An arginine projects from a helix of the target, a DUF1488 domain-containing protein from Rhizobiaceae, into mixed company. In the starting complex with an antibody Fv, it meets light-chain aspartates, a heavy-chain glutamate and the like charge of a light-chain lysine.

Target sequence: MPAIGAIWRAEIDAVEFHVDSGYRFVVHRNVFRTLRGSPAAGDICVAFAEAHGEAFLAAAQARIASDGSETTRAFHLNSRQVRRAMTGTSNRTAILREPGPR

Starting Fv: VH: QVQLVQSGAEVKKPGASVKVSCKASGYTFTDYDLNWMRQAPGQGLEWMGWIVPELRVKKYADKFQGRVTFTLDTSISTAYMELSRLRSDDTAVYYCARGPSEVEDDRTYWGQGTLVTVSS VL: DVVMTQSPLSLPVTLGQPASISCRSSQSLVDSDGDSDLHWYLQKPGQSPQLLIYKASNRASGVPDRFSGSGSGTDFTLKISRVEAEDVGVYYCMQDFESPYTFGQGTKLEIK

Backbone model:
């Protein structure tokens, strides 16, 4: 899987990446903490997004397909959207730790 | 119960290398990050880096970059820290620690420490 | 790098009296949930460090309720309401908000 170009944006406490050179996606630190069940320093968040790049890209593309005539605003992904895409790529998806019922 | 058991104390000469092992039990080894710290005699704690088995990534503190290597053997739930080109100021107790759990456990889990003494 | 500064570095305390330790970070440790990624450890003599408080104010399981943490952002405090003999050791604050993870210098608590 080629890199998705995830970068850490400290001023918003989030990972940012782009899809199709026009769609900007933002994933906040707490999403990574939820998916990992562990501390998530900014560099770990970037590493996680790159390691699961197919899932992040699939979640982003699903969001574009449902919402995506606009290219001028940031889209946000939550842990449910990413987790759904990770289970859709099941043979590469790490078993996700559940923090509790949701 | 979660345990991290480290290899025994070592005495090394300057210029040598040391490899400290950290064997984990009582939890799924690949689900948690590991951190390496050291503590020189009478001094505070110093972070050396982390390894994230889930993601197959590692990071070293800048002062150790080029001299330290973290490795894993997941088949025996064991992490290794190797420090090369040892100097006398590398004399310290070296610790592995499992990263915190949000839901599990009432304590962090640190290994018992491995004293590495570097002397001529 | 986030610099963690503790005070005092030496803390002699009479048994049964309160104690307070301060930790200041060189930058905010507040994450996107509003939590501060600041943790307190105790290293008792001859032992490995043990977690007391995580995310500024949450007691780790098994830690007596005489220990409490407070603060947010850059200024944090660990309090012991009544010091007991078993509380002797070195207290460290630590941040894992950003790599490299960093510790304060340590506060040595002693019974006088």
């Amino acid at each position: 899987m080629p890199a998705i170009g995830a970068i850490w944006r400290a001023e918003i406490d989030a990972v940012e990446f782009h899809v199709d050179s026009g769609y900007r996606f933002v994933v906040h630190r707490n999403v990574f903490r939820t998916l990992r069940g562990s501390p998530a320093a900014g560099d770990i968040c970037v590493a996680f997004a790159e390691a699961h790049g197919e899932a992040f890209l699939a979640a982003a593309q699903a969001r574009i397909a449902s919402d995506g005539s606009e290219t001028t605003r940031a889209f946000h992904l939550n842990s449910r959207q990413v987790r759904r895409a990770m289970t859709g790529t099941s043979n590469r998806t790490a078993i996700l730790r559940e923090p509790g019922p949701r | 119960q979660v345990q991290l058991v480290q290899s025994g104390a070592e005495v090394k000469k300057p210029g040598a290398s040391v490899k400290v092992s950290c064997k984990a039990s009582g939890y799924t080894f690949t689900d948690y990050d590991l951190n390496w710290m050291r503590q020189a005699p009478g001094q505070g704690l110093e972070w050396m880096g982390w390894i994230v088995p889930e993601l197959r990534v590692k990071k070293y503190a800048d002062k150790f970059q080029g001299r330290v290597t973290f490795t894993l053997d997941t088949s025996i739930s064991t992490a290794y820290m190797e420090l090369s080109r040892l100097r006398s100021d590398d004399t310290a107790v070296y610790y592995c620690a499992r990263g915190p759990s949000e839901v599990e456990d009432d304590r962090t889990y640190w290994g018992q420490g491995t004293l590495v003494t570097v002397s001529s | 790098d986030v610099v963690m500064t503790q005070s005092p570095l030496s803390l002699p305390v009479t048994l049964g009296q309160p104690a307070s330790i301060s930790c200041r970070s060189s930058q905010s440790l507040v994450d996107s949930d509003g939590d501060s990624d600041l943790h307190w450890y105790l290293q008792k003599p001859g032992q490995s460090p043990q977690l007391l408080i995580y995310k500024a104010s949450n007691r780790a399981s098994g830690v007596p309720d005489r220990f409490s943490g407070s603060g947010s952002g850059t200024d944090f405090t660990l309090k012991i309401s009544r010091v007991e003999a078993e509380d002797v050791g070195v207290y460290y604050c630590m941040q894992d908000f950003e790599s490299p993870y960093t510790f304060g210098q340590g506060t040595k608590l002693e019974i006088k």

That arginine is Arg33. Numbering is sequential along each chain, and residues without a heavy-chain or light-chain label belong to the target. All structures and mutational effects here are inferred from computed models rather than measured. Each variant is built on, and compared with, the incumbent: the best design so far.

## Variant 1

Heavy-chain E102D + light-chain S99A is predicted to bind far worse than the starting design. Heavy-chain Glu102 originally rests against Arg33, and light-chain Ser99 hydrogen-bonds to Asp43. Aspartate shortens the first side chain, and alanine removes the hydroxyl of the second. Either loss could matter, but the variant has no reliable pose to inspect.

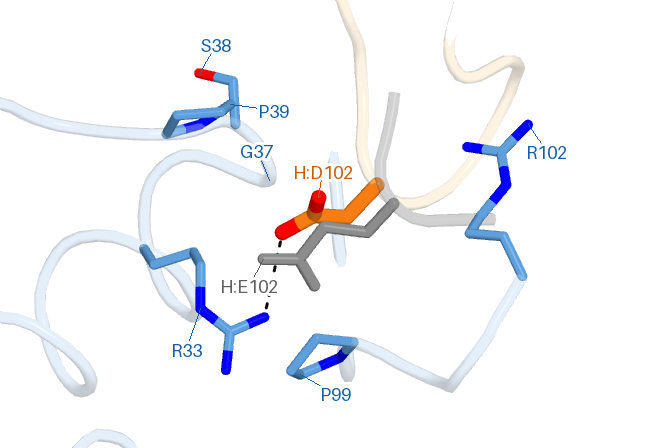
Heavy-chain E102D near target Arg33, Gly37 and Pro39, with the old side chain gray, the new one orange and target residues blue. Each close-up shows one of several predicted models, with close polar atoms joined by dashes; the text counts only contacts that most of the models share.

## Variant 2

With heavy-chain L55F + light-chain D33E, predicted binding suffers greatly. In the incumbent, heavy-chain Leu55 lies against Ala47 and Phe48, while light-chain Asp33 hydrogen-bonds to Asn30. Both replacements add size while keeping the chemical class. Crowding is plausible, though the complex is too uncertain to show it.

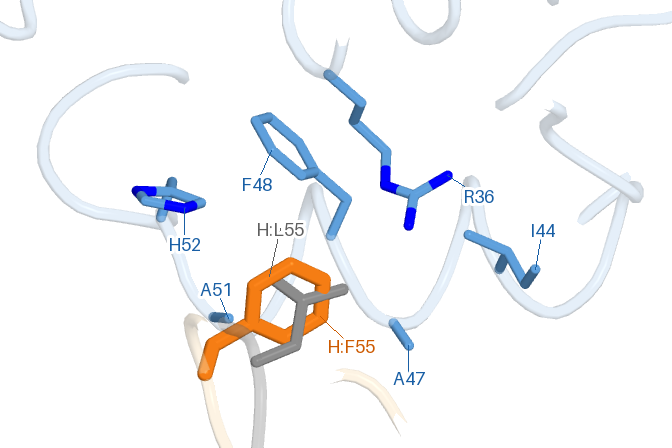
Heavy-chain L55F beside target Ile44, Ala47 and Phe48.

## Variant 3

The computed result for heavy-chain Y32E + heavy-chain L55G + light-chain D96E is much weaker binding. Heavy-chain Tyr32 only grazes Arg97 beforehand, as light-chain Asp96 does Pro39 and Ala41. Glycine removes the side chain covering Ala47 and Phe48, which makes it a natural suspect, but no dependable pose emerges to confirm this.

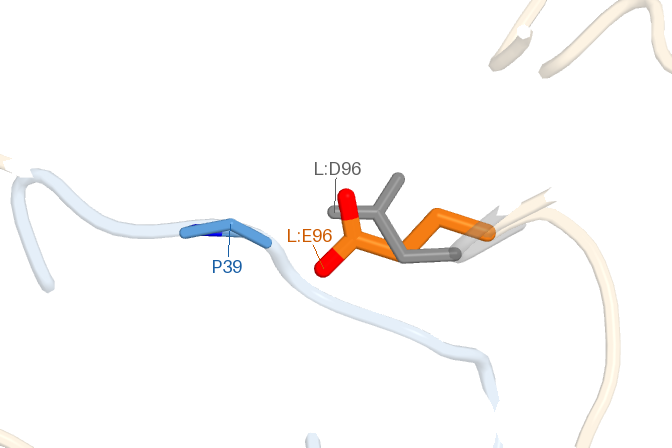
Light-chain D96E near target Pro39, with the variant overlaid on the incumbent's pose.

## Variant 4

Predicted affinity for heavy-chain L55F + light-chain D33A declines from that of the incumbent. The phenylalanine keeps Ala47 and Phe48 and reaches Ala51, and heavy-chain Trp50 gains contact with Asp43. The new alanine, however, loses the hydrogen bond to Asn30, which may outweigh the added packing. Variant 2 differs only in having glutamate here, so in this background a longer acid appears more damaging than none.

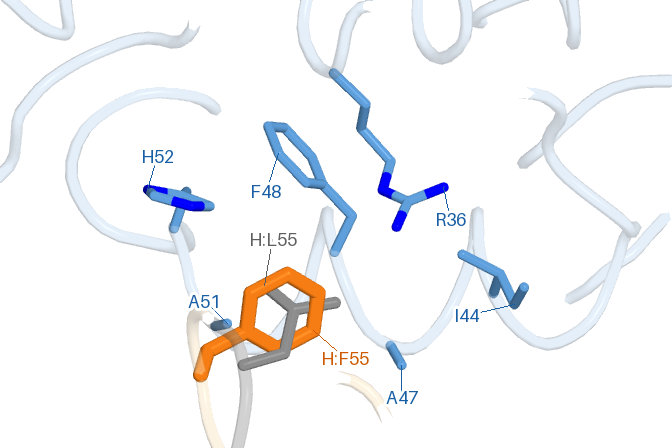
Heavy-chain L55F with target Ala47, Phe48 and Ala51.

## Variant 5

Should heavy-chain K59Y + light-chain S32M + light-chain D96Y be adopted, the target is expected to be held far more weakly. Tyrosine cannot reproduce the salt bridge from heavy-chain Lys59 to Asp43. Methionine lacks the hydroxyl of light-chain Ser32, which hydrogen-bonds to Asp13 and the Asn30 backbone, and the remaining mutation adds bulk near Pro39. No trustworthy pose is found, and these costs cannot be separated.

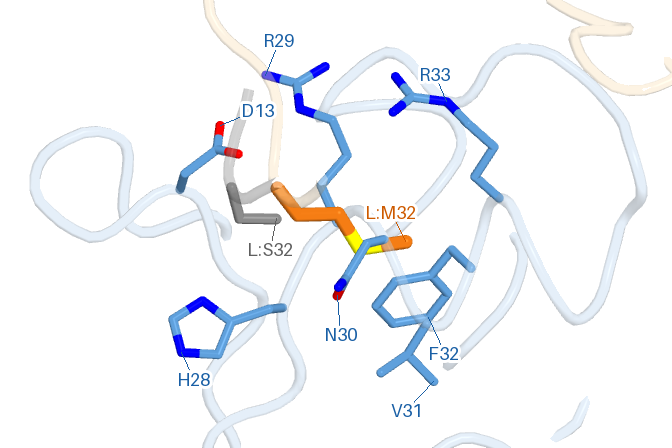
Light-chain S32M among target Asp13, His28 and Asn30, overlaid on the incumbent's pose.

## Variant 6

The binder bearing heavy-chain Y32G + light-chain F97I is modelled to engage the target less tightly than the incumbent does. Isoleucine preserves the packing and backbone hydrogen bond with Arg29, while glycine gives up a marginal contact with Arg97. Elsewhere, Arg33 trades its salt bridge with light-chain Asp37 for one with light-chain Asp33. Heavy-chain packing grows at Asp43 and Ile44, but heavy-chain Val57 leaves Ala47. The cost may therefore be indirect.

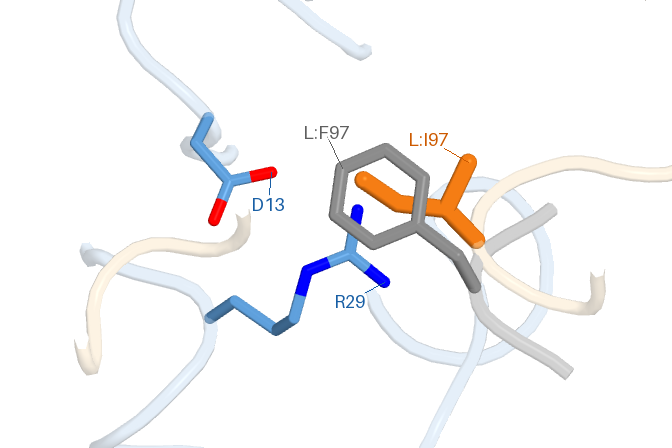
Light-chain F97I beside target Asp13 and Arg29.

## Variant 7

Light-chain V30Q + light-chain S32K is predicted to bind better than the incumbent, and both mutations are carried forward. Light-chain position 30 makes no lasting contact before or after. The lysine still lies against His28 but forfeits serine's hydrogen bonds to Asp13 and Asn30. The contacts do not explain the gain.

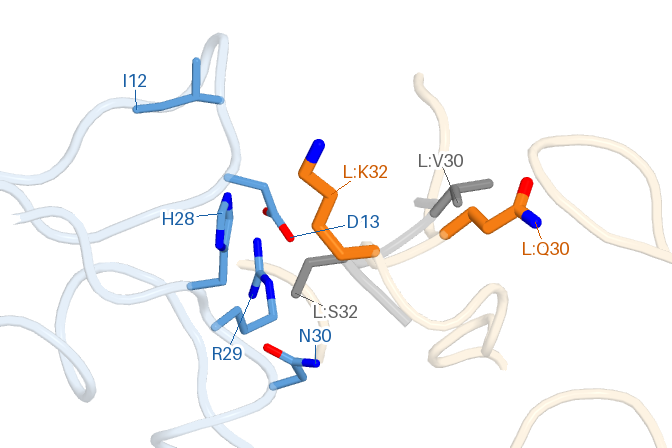
Light-chain V30Q + light-chain S32K with target Asp13, His28 and Asn30.

## Variant 8

With heavy-chain E54Q + heavy-chain L55F + light-chain D37E, modelled binding suffers severely. In the incumbent, heavy-chain Glu54 forms a salt bridge with Arg97, whereas neutral glutamine merely brushes Arg36 and Leu96. The phenylalanine leaves Ala47 and lies on Phe48, Ala51 and His52. Light-chain Glu37 retains the bridge to Arg33, so the lost charge and displaced packing seem the likelier causes.

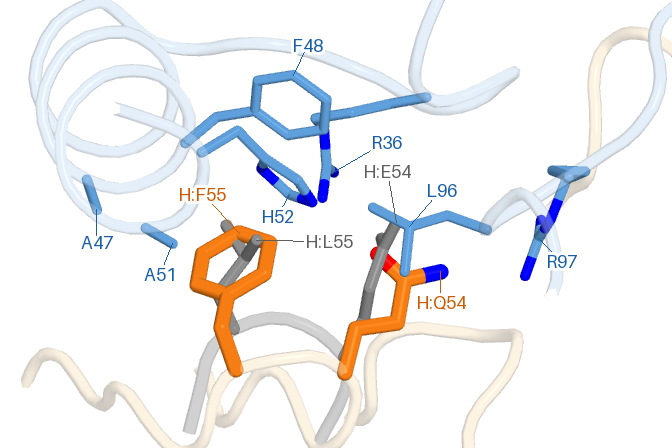
Heavy-chain E54Q + heavy-chain L55F near target Arg36, Phe48, His52 and Arg97.

## Variant 9

Much weaker binding is computed for heavy-chain L55F + light-chain K32S + light-chain S99A. The mutations enlarge the residue on Ala47 and Phe48, withdraw the lysine from His28 and remove the hydroxyl that serves Asp43. The new contacts cannot be placed with confidence. The first and last mutations also occur in earlier losing variants, though never alone.

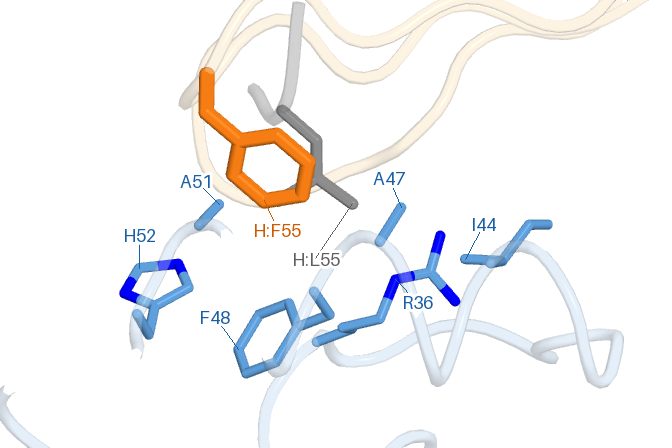
Heavy-chain L55F facing target Ala47, Phe48 and His52.

## Variant 10

For heavy-chain W50H + heavy-chain E54F + light-chain D37Q, predicted affinity falls steeply. Histidine offers Ile44 less hydrophobic surface than tryptophan does, and the other mutations remove acids paired with Arg97 and Arg33. Packing and charge pairing probably both suffer, although no credible pose is available.

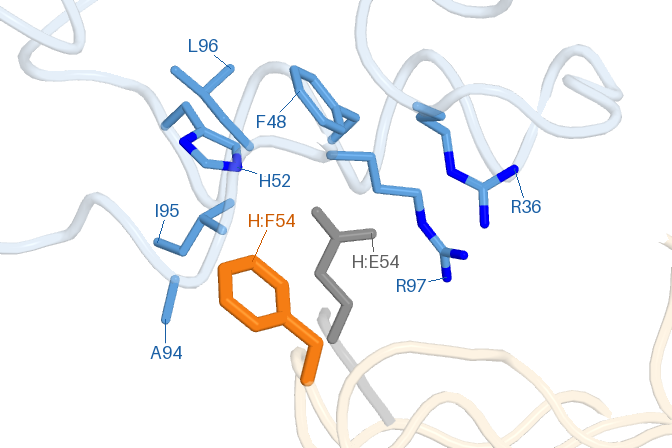
Heavy-chain E54F near target Arg36, Phe48 and Arg97, overlaid on the incumbent's pose.

## Variant 11

Should heavy-chain D31R + heavy-chain V103M + light-chain F97M be adopted, the target is expected to be held about equally tightly, and the incumbent stays. Heavy-chain Asp31 has no stable contact in this incumbent, and arginine only skims Arg97. Heavy-chain Met103 loses valine's contact with Pro99. Light-chain Met97 keeps the packing and backbone hydrogen bond with Arg29, suggesting that neither requires an aromatic ring.

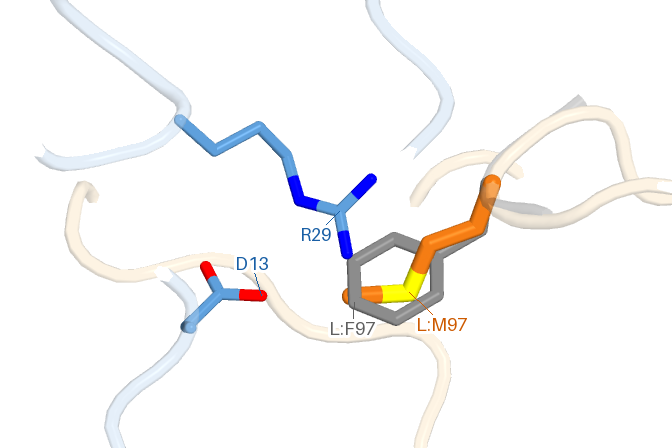
Light-chain F97M beside target Asp13 and Arg29.

## Variant 12

The binder bearing light-chain F97R + light-chain S99A is predicted to engage the target far less tightly than the incumbent does. Arginine brings positive charge to a position that lies against Arg29, and alanine cannot supply serine's hydrogen bond to Asp43. Repulsion and a missing bond are reasonable inferences, but the pose is unresolved.

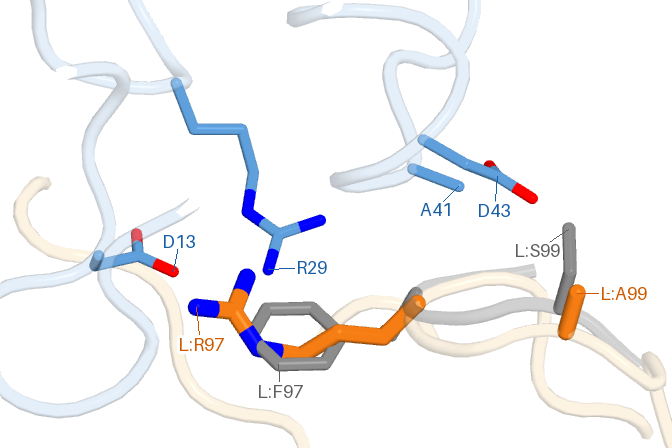
Light-chain F97R + light-chain S99A near target Arg29 and Asp43, overlaid on the incumbent's pose.

## Variant 13

Heavy-chain K58T + heavy-chain S101N + light-chain K32S is predicted to bind better and becomes the incumbent. Heavy-chain Asn101 settles against Gly37, which serine scarcely reached, and neighbouring heavy-chain Pro100 gains a backbone hydrogen bond to Ser38. Heavy-chain position 58 has no steady contact either way, and the restored light-chain Ser32 only grazes Asp13, His28 and Asn30. A closer fit to the target loop may explain the gain, though no mutation is isolated.

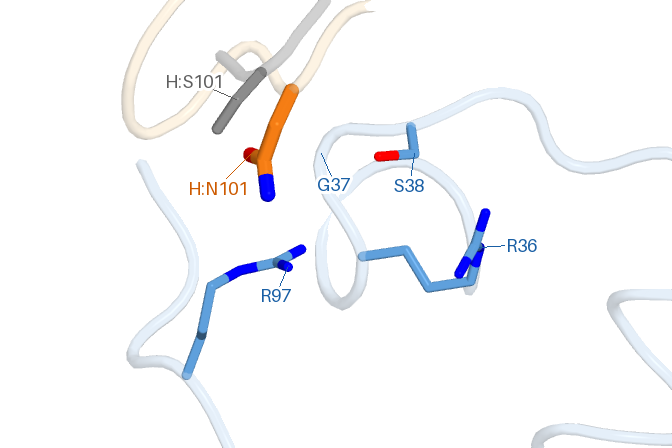
Heavy-chain S101N beside target Arg36, Gly37 and Ser38.

## Variant 14

With heavy-chain E102N + light-chain D31K + light-chain S99V, predicted binding suffers heavily. Light-chain Asp31 had paired with Arg33, whereas lysine lies against Asp13 and near the like charge of Arg29. Valine touches Asp43 without a hydrogen bond, and heavy-chain residue 102 exchanges its backbone bond with Gly37 for packing on Pro39.

The pose also shifts. The heavy chain gains contacts with Ser38 and Ile44, but heavy-chain Glu54 and heavy-chain Lys59 lose their salt bridges to Arg36 and Asp43. The charge reversal may contribute to this wider disruption.

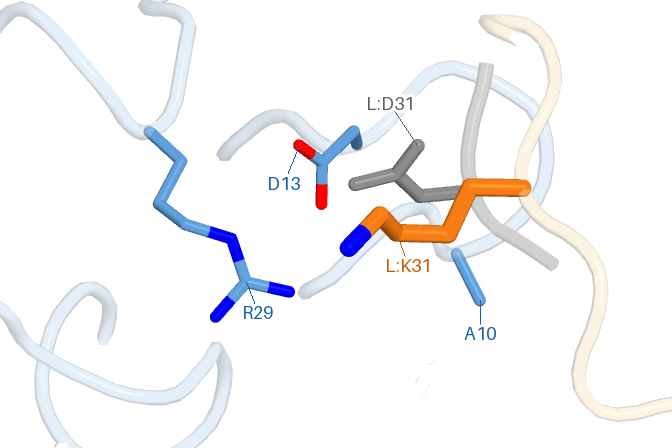
Light-chain D31K near target Asp13 and Arg29, with the incumbent overlaid on the new pose.

## Variant 15

The computed result for heavy-chain D33E + heavy-chain N101L + light-chain D37S is far weaker binding. The mutations lengthen an acid paired with Arg36, put a hydrophobic side chain beside Gly37 and remove an acid paired with Arg33. Each could disturb a polar fit, but the model settles on no reliable arrangement.

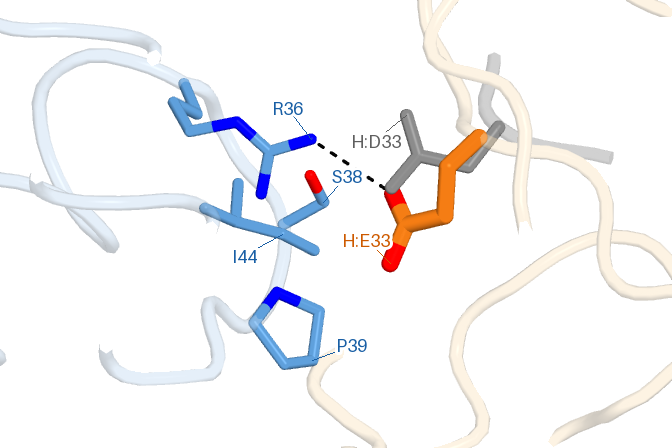
Heavy-chain D33E near target Arg36, Pro39 and Ile44.

## The resulting design

Variant 13 is the best overall, with a confidently modelled interface and far better predicted binding than the start. Its net mutations are heavy-chain K58T + heavy-chain S101N + light-chain V30Q.

Final Fv: VH: QVQLVQSGAEVKKPGASVKVSCKASGYTFTDYDLNWMRQAPGQGLEWMGWIVPELRVTKYADKFQGRVTFTLDTSISTAYMELSRLRSDDTAVYYCARGPNEVEDDRTYWGQGTLVTVSS VL: DVVMTQSPLSLPVTLGQPASISCRSSQSLQDSDGDSDLHWYLQKPGQSPQLLIYKASNRASGVPDRFSGSGSGTDFTLKISRVEAEDVGVYYCMQDFESPYTFGQGTKLEIK

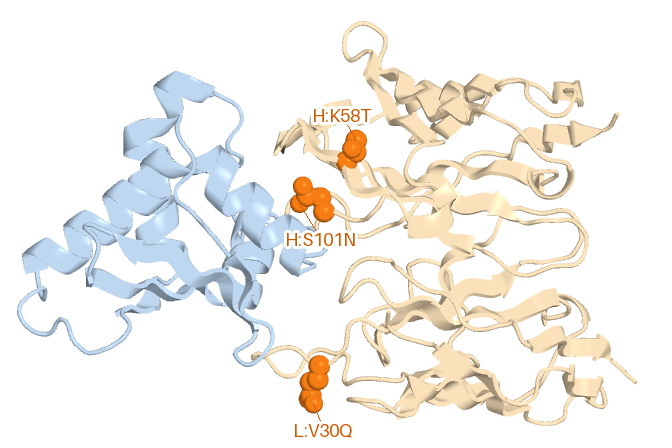
The whole final complex, with the target pale blue, the binder pale orange and side chains that differ from the start as orange spheres.

## What the target wants

Because every variant combines mutations, preferences at single positions remain inferences. The predictions favor acids facing the target's arginines: light-chain Asp31 and Asp37 for Arg33, heavy-chain Asp33 and Glu54 for Arg36, and light-chain Glu98 for Arg29. Target Asp43 suits the positive charge of heavy-chain Lys59 and the hydroxyl of light-chain Ser99, while Asn30 suits the short hydrogen-bond acceptor light-chain Asp33.

They also favor hydrophobic cover for Ile44, Ala47 and Phe48, supplied by heavy-chain Trp50, Leu55 and Val57. Heavy-chain Pro100, Asn101 and Glu102 follow the Gly37–Pro39 loop through packing and backbone hydrogen bonds. Light-chain position 97 appears to accept phenylalanine or methionine against Arg29.

The predictions weigh against designs that neutralize the arginine-facing acids, put positive charge at light-chain position 31 or 97, remove the hydroxyl of light-chain Ser99, or replace heavy-chain Leu55 with phenylalanine or glycine.